Client: My target is an AMP-binding protein from a Gammaproteobacteria bacterium: MTIATASKAAETPEETALADERGGIPWSYLGSILNRATNALLNAGLDPGQRIAVFAENSAETVMGHLAGILAGISTVPVNFHLTAAELQYILEDSEAGLLMVGPETIEVGLEAARAANIPLVECSSGVENLA

My starting design is a 74-residue minibinder: DNYIRKIEFDVEFDGKTYDLEIYQYESGRVRILGYDEDGNEVLDYDTDQFALVKSDEALKLAGIALLMAVLQNN

The two are predicted to dock like this:
């Protein structure tokens, strides 16, 4: 795992607006997360045609993983978060994924699969809870 | 392909109000439409990538983020 960045939740102490019943999300916070994720993807050194597998339990993190791929111009593959590490490894190899994106709930299974498939892993934490 | 849910809401961005309509279809396909105050279409995004997303709030987040991306590139 060569590009896994340490989660820096302490660097974004602002609460997400997820608890806001009116659907208000702080625009600056959303943009910040997407820019960081997009930049991480652009810096991953993917070969042309490689895809990013998105393996997250939280729906917000799933959406953000796919959005980051869209913004970086990189194809993404949705992956059922219930998969075992072995099942995930198979999908990573079959889809020719060059990077695995995970959320906090899926990182342990993701690390095992990414190591087995010999690809980098990135954790995306939105700080947006209760969107499962 | 028939939609199985529709989410509609307004978003304020840069002092203007936009209407977002999000459809999820039986196939899992998601279509996100955005309109400005004059009814002009400013966003029409259609994807299978959100097929596993079950949360209405997550789909709203996707719509908001895509709208921001479109509006900032104009």
């Amino acid at each position: 795992m060569t590009i896994a960045t340490a989660s820096k939740a302490a660097e974004t102490p602002e609460e997400t607006a997820l608890a806001d019943e009116r659907g208000g999300i702080p625009w600056s916070y959303l943009g910040s997360i997407l820019n960081r994720a997009t930049n991480a993807l652009l810096n991953a050194g993917l070969d042309p045609g490689q895809r990013i597998a998105v393996f997250a339990e939280n729906s917000a993190e799933t959406v953000m993983g796919h959005l980051a791929g869209i913004l970086a111009g990189i194809s993404t593959v949705p992956v059922n978060f219930h998969l075992t590490a072995a099942e995930l490894q198979y999908i990573l190899e079959d889809s020719e994924a060059g990077l695995l994106m995970v959320g906090p709930e899926t990182i342990e299974v993701g690390l095992e699969a990414a190591r087995a498939a010999n690809i980098p892993l990135v954790e995306c934490s939105s700080g947006v809870e209760n969107l499962a | 392909d028939n939609y199985i849910r529709k989410i509609e809401f307004d978003v304020e961005f840069d002092g203007k109000t936009y209407d977002l309509e999000i459809y999820q279809y039986e196939s899992g396909r998601v279509r996100i439409l955005g309109y400005d105050e004059d009814g002009n279409e400013v966003l029409d995004y259609d994807t299978d990538q959100f097929a596993l997303v079950k949360s209405d709030e997550a789909l709203k987040l996707a719509g908001i983020a895509l709208l921001m991306a479109v509006l900032q590139n104009n």

Where does it sit?

Consultant: On a largely hydrophobic surface. The binder's first strand rests against target Trp27, its helix lies across target Trp27, Leu30, Ser59 and Leu67, and the loop before that helix meets target Val63, His66 and Pro78. Every structure and outcome here is a computed prediction, with no laboratory measurement behind it.

Client: Tell me if mutating the binder's glutamate 57 to tyrosine compromises binding.

Consultant: It doesn't; predicted binding strengthens. The glutamate, on the helix, has no steady partner, whereas tyrosine lies against target Leu18 and Ile25, probably covering exposed hydrophobic surface. The binder also shifts, bringing its Lys60 to target Leu18 and its Leu61 to target Met64. This mutant becomes the running best.

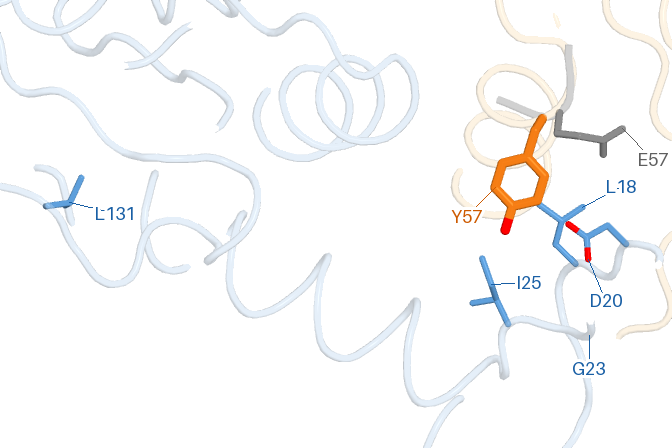
Glutamate 57 (gray) to tyrosine (orange), with target Leu18, Asp20 and Ile25 (blue). Here and below, any dashes link polar atoms that lie close in one sampled model; the text counts only contacts that most of the models share.

Client: Would glutamine 49 to serine make the binder better?

Consultant: Probably not; the prediction looks unchanged. This loop position keeps its backbone hydrogen bond and packing with target His66, but loses target Ile70 and a hydrogen bond to target Thr76. Those losses seem affordable, or are offset as binder Ala69 reaches target Met1.

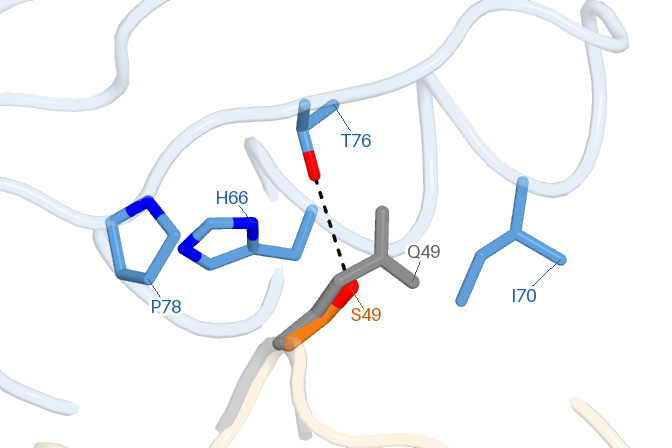
Glutamine 49 to serine, with target His66, Ile70 and Thr76.

Client: Does phenylalanine 13 to methionine weaken or strengthen the grip?

Consultant: It weakens the modelled grip. From the first strand, phenylalanine touches target Lys8 and Trp27; methionine keeps only Trp27, and binder Ile64 loses target Ala17. A flat ring probably fits against the tryptophan better than a flexible chain does.

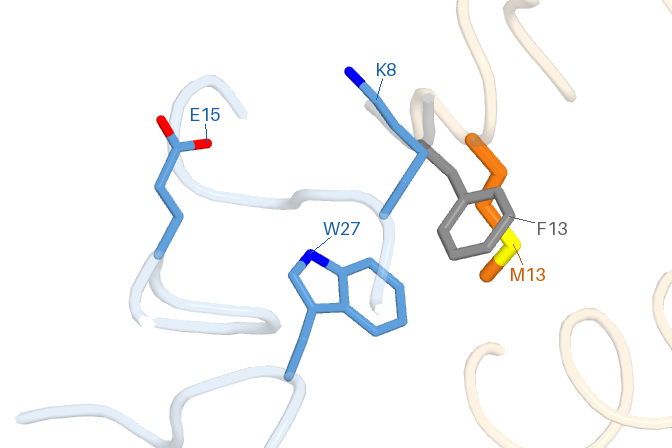
Phenylalanine 13 to methionine, with target Lys8 and Trp27.

Client: I wonder whether valine 53 to asparagine makes this a weaker binder.

Consultant: Yes, far weaker in the prediction. The loop valine sits against target Val63, while the mutant cannot be placed reliably. An amide would likely shed water there without finding replacement hydrogen bonds.

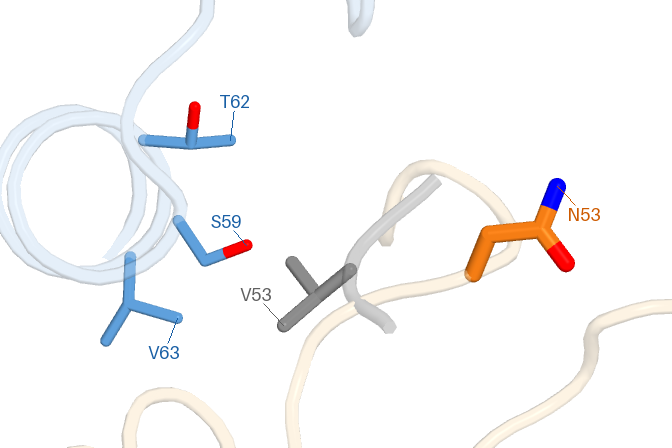
Valine 53 to asparagine, overlaid on the earlier pose, with target Ser59, Thr62 and Val63.

Client: If the binder carried phenylalanine 50 to isoleucine, would binding get stronger?

Consultant: No, it is expected to weaken sharply. The loop's phenylalanine spans target Val63, His66 and Leu67, and with isoleucine no convincing complex emerges. Hydrophobicity alone seems insufficient without the ring's reach and shape.

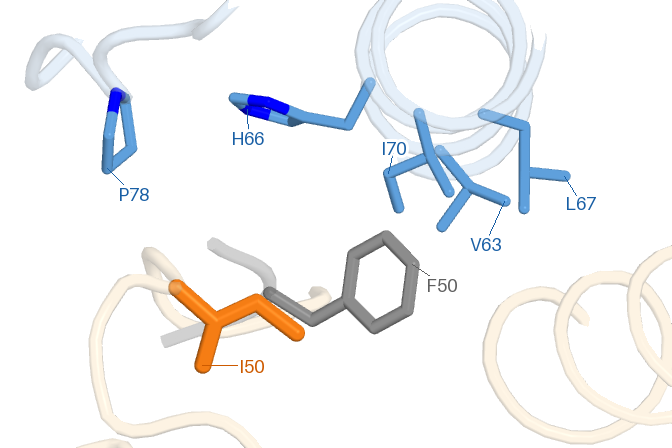
Phenylalanine 50 to isoleucine, overlaid on the earlier pose, with target Val63, His66 and Leu67.

Client: Briefly: glutamate 12 to arginine and binding?

Consultant: Essentially no predicted effect. Arginine turns a like-charge encounter with target Glu15 into a salt bridge, and a backbone hydrogen bond to target Trp27 appears. That sounds favorable, but water may screen these charges enough that they matter little. Binder Glu12 stays.

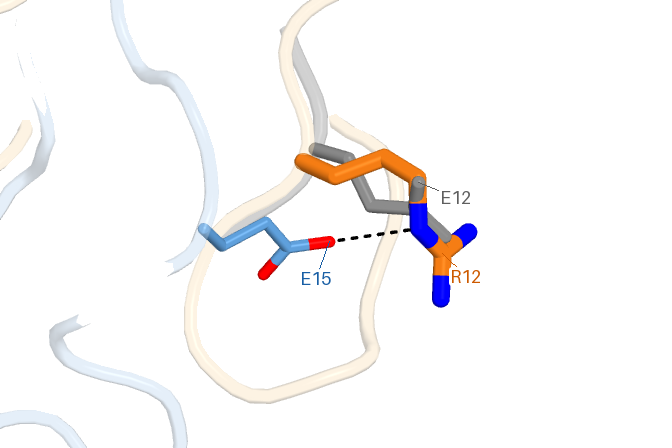
Glutamate 12 to arginine, with target Glu15.

Client: Tell me if glutamine 72 to asparagine compromises binding.

Consultant: No, computed binding is intact. Near the helix end, the shorter amide loses target Ala4 but still hydrogen-bonds to the backbone of target Thr5 and touches target Lys8, which apparently suffices. The running best stands.

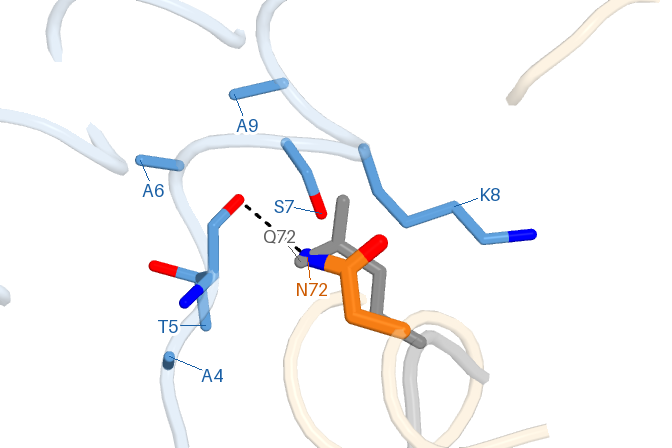
Glutamine 72 to asparagine, with target Ala4, Thr5 and Lys8.

Client: Would lysine 60 to aspartate make the binder better?

Consultant: Probably not; the prediction looks far worse. Lysine leans on target Leu18, presumably through its hydrocarbon stem, and the mutant has no dependable pose. Aspartate may bring charge too near that leucine, and it also favors helices less.

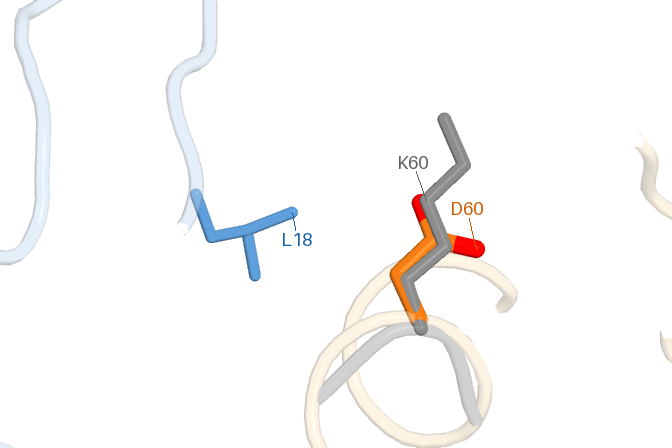
Lysine 60 to aspartate, overlaid on the earlier pose, with target Leu18.

Client: Does methionine 68 to glutamine weaken or strengthen the grip?

Consultant: Neither; the predicted grip is essentially unchanged. From the helix, methionine contacts target Thr5, Trp27 and Leu30. Glutamine, similar in length, stays against Trp27 and hydrogen-bonds to the target backbone at Trp27 and Gly31, plausibly repaying the lost packing. Binder Met68 stays.

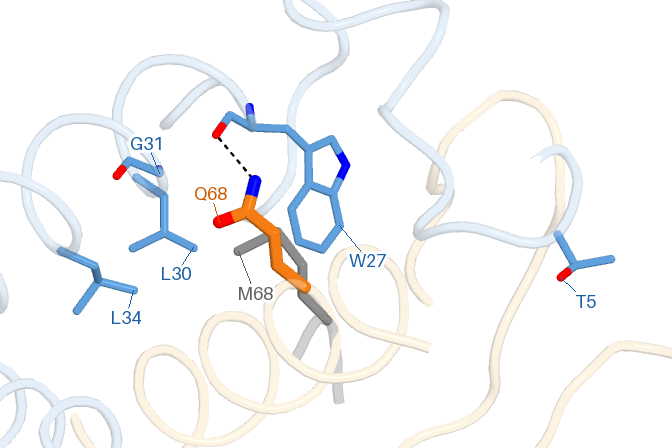
Methionine 68 to glutamine, with target Thr5, Trp27, Leu30 and Gly31.

Client: I wonder whether alanine 62 to serine makes this a weaker binder.

Consultant: Yes, weaker as modelled. Either side chain only grazes target Val63 and Leu67, so direct contacts explain little, though binder Ile64 loses target Leu30. A hydroxyl may suit these nonpolar surroundings poorly, or loosen the helix.

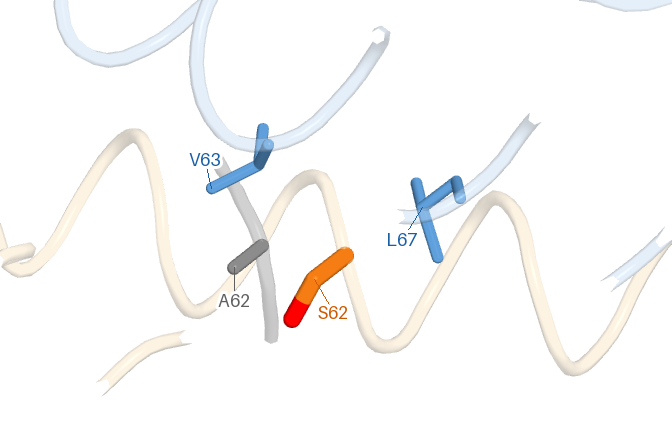
Alanine 62 to serine, with target Val63 and Leu67.

Client: If the binder carried phenylalanine 13 to leucine, would binding get stronger?

Consultant: No, predicted binding falls steeply. Where the ring meets target Lys8 and Trp27, leucine yields no trustworthy arrangement. Taken with the methionine mutant, this suggests the position needs an aromatic face.

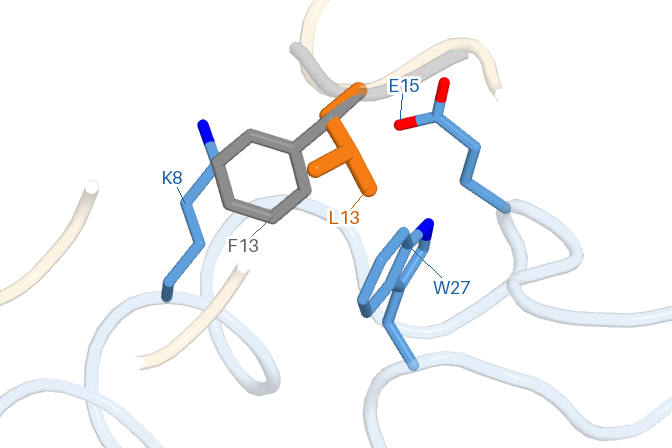
Phenylalanine 13 to leucine, overlaid on the earlier pose, with target Lys8 and Trp27.

Client: Briefly: glutamine 49 to leucine and binding?

Consultant: It improves predicted binding. Leucine gives up the hydrogen bond to target Thr76 but keeps the backbone bond to target His66 and the packing against target His66 and Ile70. Serine also drops the Thr76 bond without harm, yet misses Ile70, so the gain plausibly comes from meeting that isoleucine with a nonpolar side chain. Leu49 joins Tyr57 in the running best.

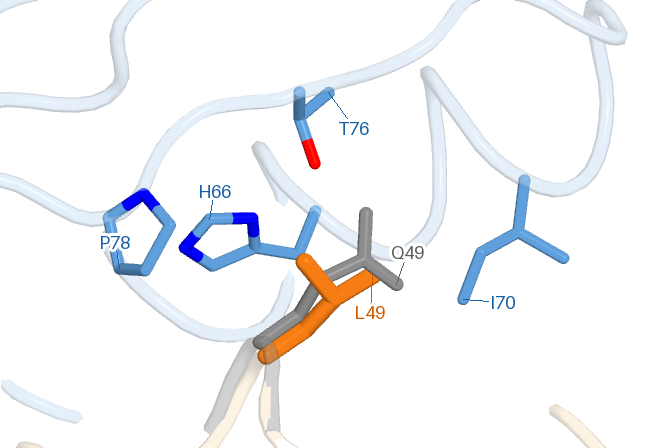
Glutamine 49 to leucine, with target His66, Ile70 and Thr76.

Client: Tell me if methionine 68 to proline compromises binding.

Consultant: Yes, computed binding is severely compromised. Methionine's fit against target Thr5, Trp27 and Leu30 gives way to an uncertain placement. Since glutamine is tolerated, the likely cause is the backbone: proline lacks the amide hydrogen a helix relies on.

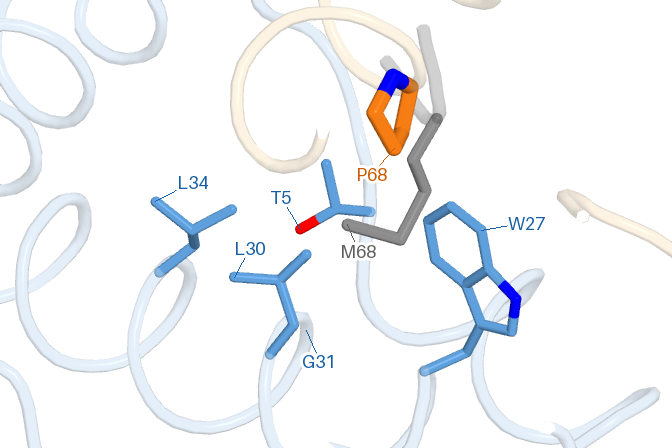
Methionine 68 to proline, overlaid on the earlier pose, with target Thr5, Trp27 and Leu30.

Client: Would alanine 58 to glutamate make the binder better?

Consultant: Probably not; it is predicted to be far worse. This helix alanine touches target Ser59. Glutamate also reaches target Ala60 and Val63, while binder Leu52 loses target Val79. The added contact probably reflects a bulky, charged group crowding a space suited to a methyl.

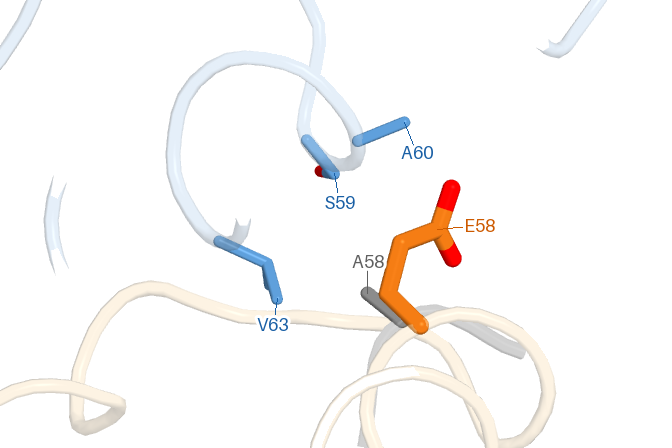
Alanine 58 to glutamate, with target Ser59, Ala60 and Val63.

Client: Does alanine 62 to glutamate weaken or strengthen the grip?

Consultant: It greatly weakens the expected grip. Alanine just brushes target Val63 and Leu67, and glutamate leaves the binder without a credible pose. With serine also unfavorable, this position appears to need something small and nonpolar.

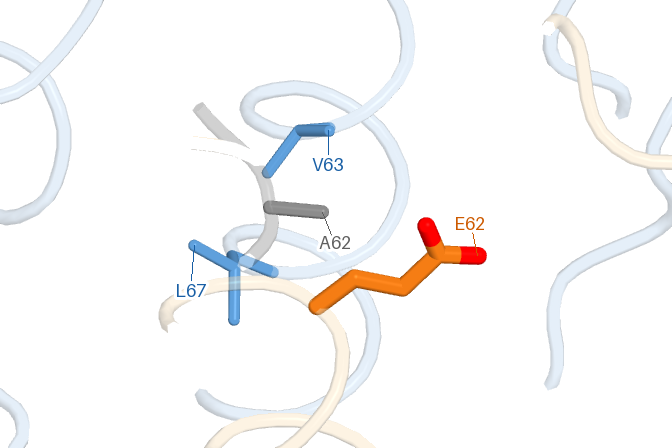
Alanine 62 to glutamate, with target Val63 and Leu67.

Client: I wonder whether valine 53 to leucine makes this a weaker binder.

Consultant: Yes, a weaker one by prediction. Leucine extends beyond target Val63 to target Ser59 and Thr62, but binder Phe50 loses its own contact with Val63. The larger side chain may be displacing an important neighbor.

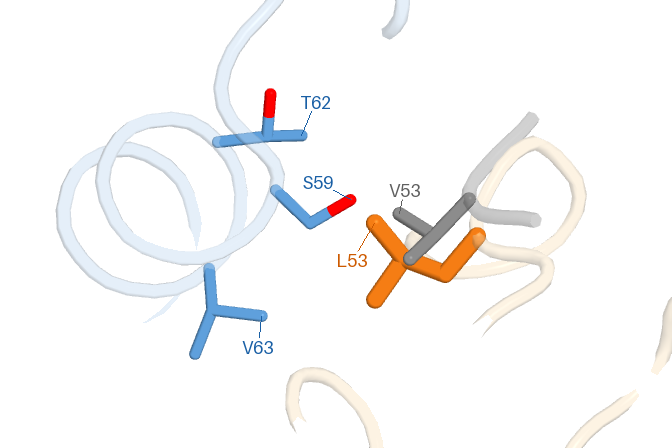
Valine 53 to leucine, with target Ser59, Thr62 and Val63.

Client: If the binder carried tyrosine 57 to isoleucine, would binding get stronger?

Consultant: No, modelled binding becomes much weaker. In the running best, tyrosine rests on target Leu18 and Asp20 and hydrogen-bonds to the latter. Isoleucine touches target Leu131 instead, and binder Leu61 loses target Met64. The long ring, and perhaps its hydroxyl, seems to anchor this end of the helix.

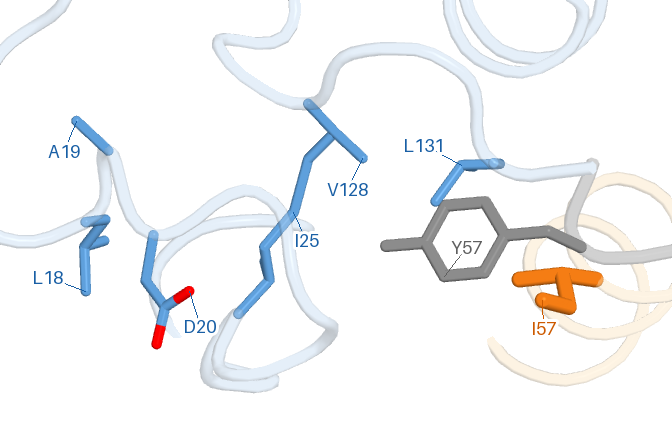
Tyrosine 57 to isoleucine, with target Leu18, Asp20 and Leu131.

Client: Briefly: phenylalanine 50 to asparagine and binding?

Consultant: It badly impairs predicted binding. Without the ring across target Val63, His66 and Leu67, no reliable complex appears. Polar asparagine and nonpolar isoleucine both fare poorly, which points to the missing ring as the cause.

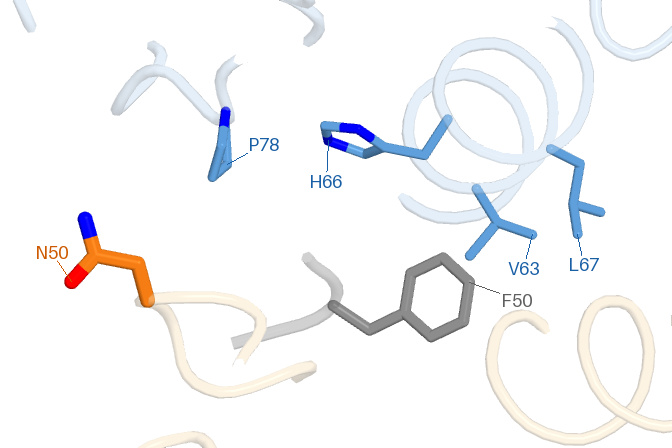
Phenylalanine 50 to asparagine, overlaid on the earlier pose, with target Val63, His66 and Leu67.

Client: Tell me if isoleucine 64 to valine compromises binding.

Consultant: It doesn't; computed binding strengthens. Valine keeps target Ala17, Trp27 and Leu30 while letting go of target Leu18. Binder Tyr57 gains target Val128, binder Leu61 gains target Val63, and binder Gly15 makes a backbone hydrogen bond to target Glu15. Trimming the side chain may let the helix settle more snugly. This mutation is carried forward.

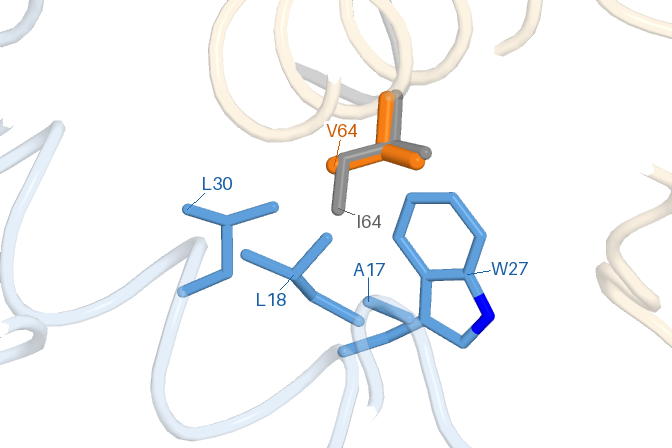
Isoleucine 64 to valine, with target Ala17, Leu18, Trp27 and Leu30.

Client: Which design is best overall?

Consultant: The one combining glutamine 49 to leucine, glutamate 57 to tyrosine and isoleucine 64 to valine: DNYIRKIEFDVEFDGKTYDLEIYQYESGRVRILGYDEDGNEVLDYDTDLFALVKSDYALKLAGVALLMAVLQNN

It is predicted to bind far better than the starting design, with a confidently modelled interface.

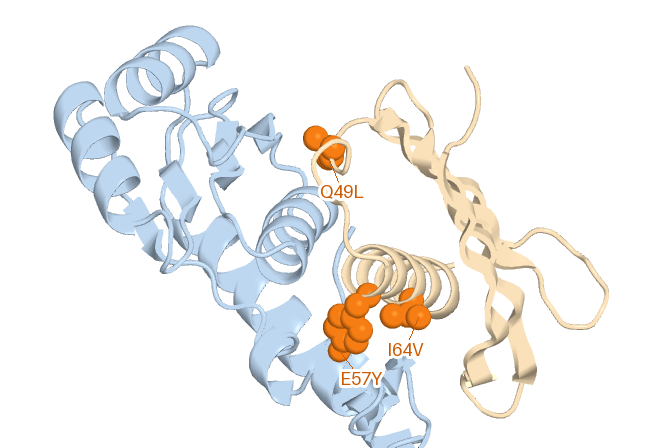
The final complex, with the target pale blue, the binder pale orange, and binder Leu49, Tyr57 and Val64 as orange spheres.

Client: So what does this target want from a binder?

Consultant: The predictions favor aromatic anchors: binder Phe13 against target Trp27, binder Phe50 against target Val63 and His66, and binder Tyr57 against target Leu18 and Asp20. Every nonaromatic alternative tried at those positions does worse.

Around them, they favor nonpolar side chains of closely matched size: leucine at binder position 49 beside target Ile70, valine at 53 beside target Val63, valine at 64 beside target Trp27 and Leu30, and alanine at binder positions 58 and 62. Binder Lys60 is preferred over aspartate. There is more freedom at binder positions 12, 68 and 72, which accept arginine, glutamine and asparagine respectively, though without gain.

They argue against acidic residues at binder positions 58, 60 and 62, polar groups at 53 and 62, extra bulk at 53, and proline in the helix at 68. An added contact or salt bridge is no guarantee of better predicted binding; on this surface, a snug fit appears to matter more.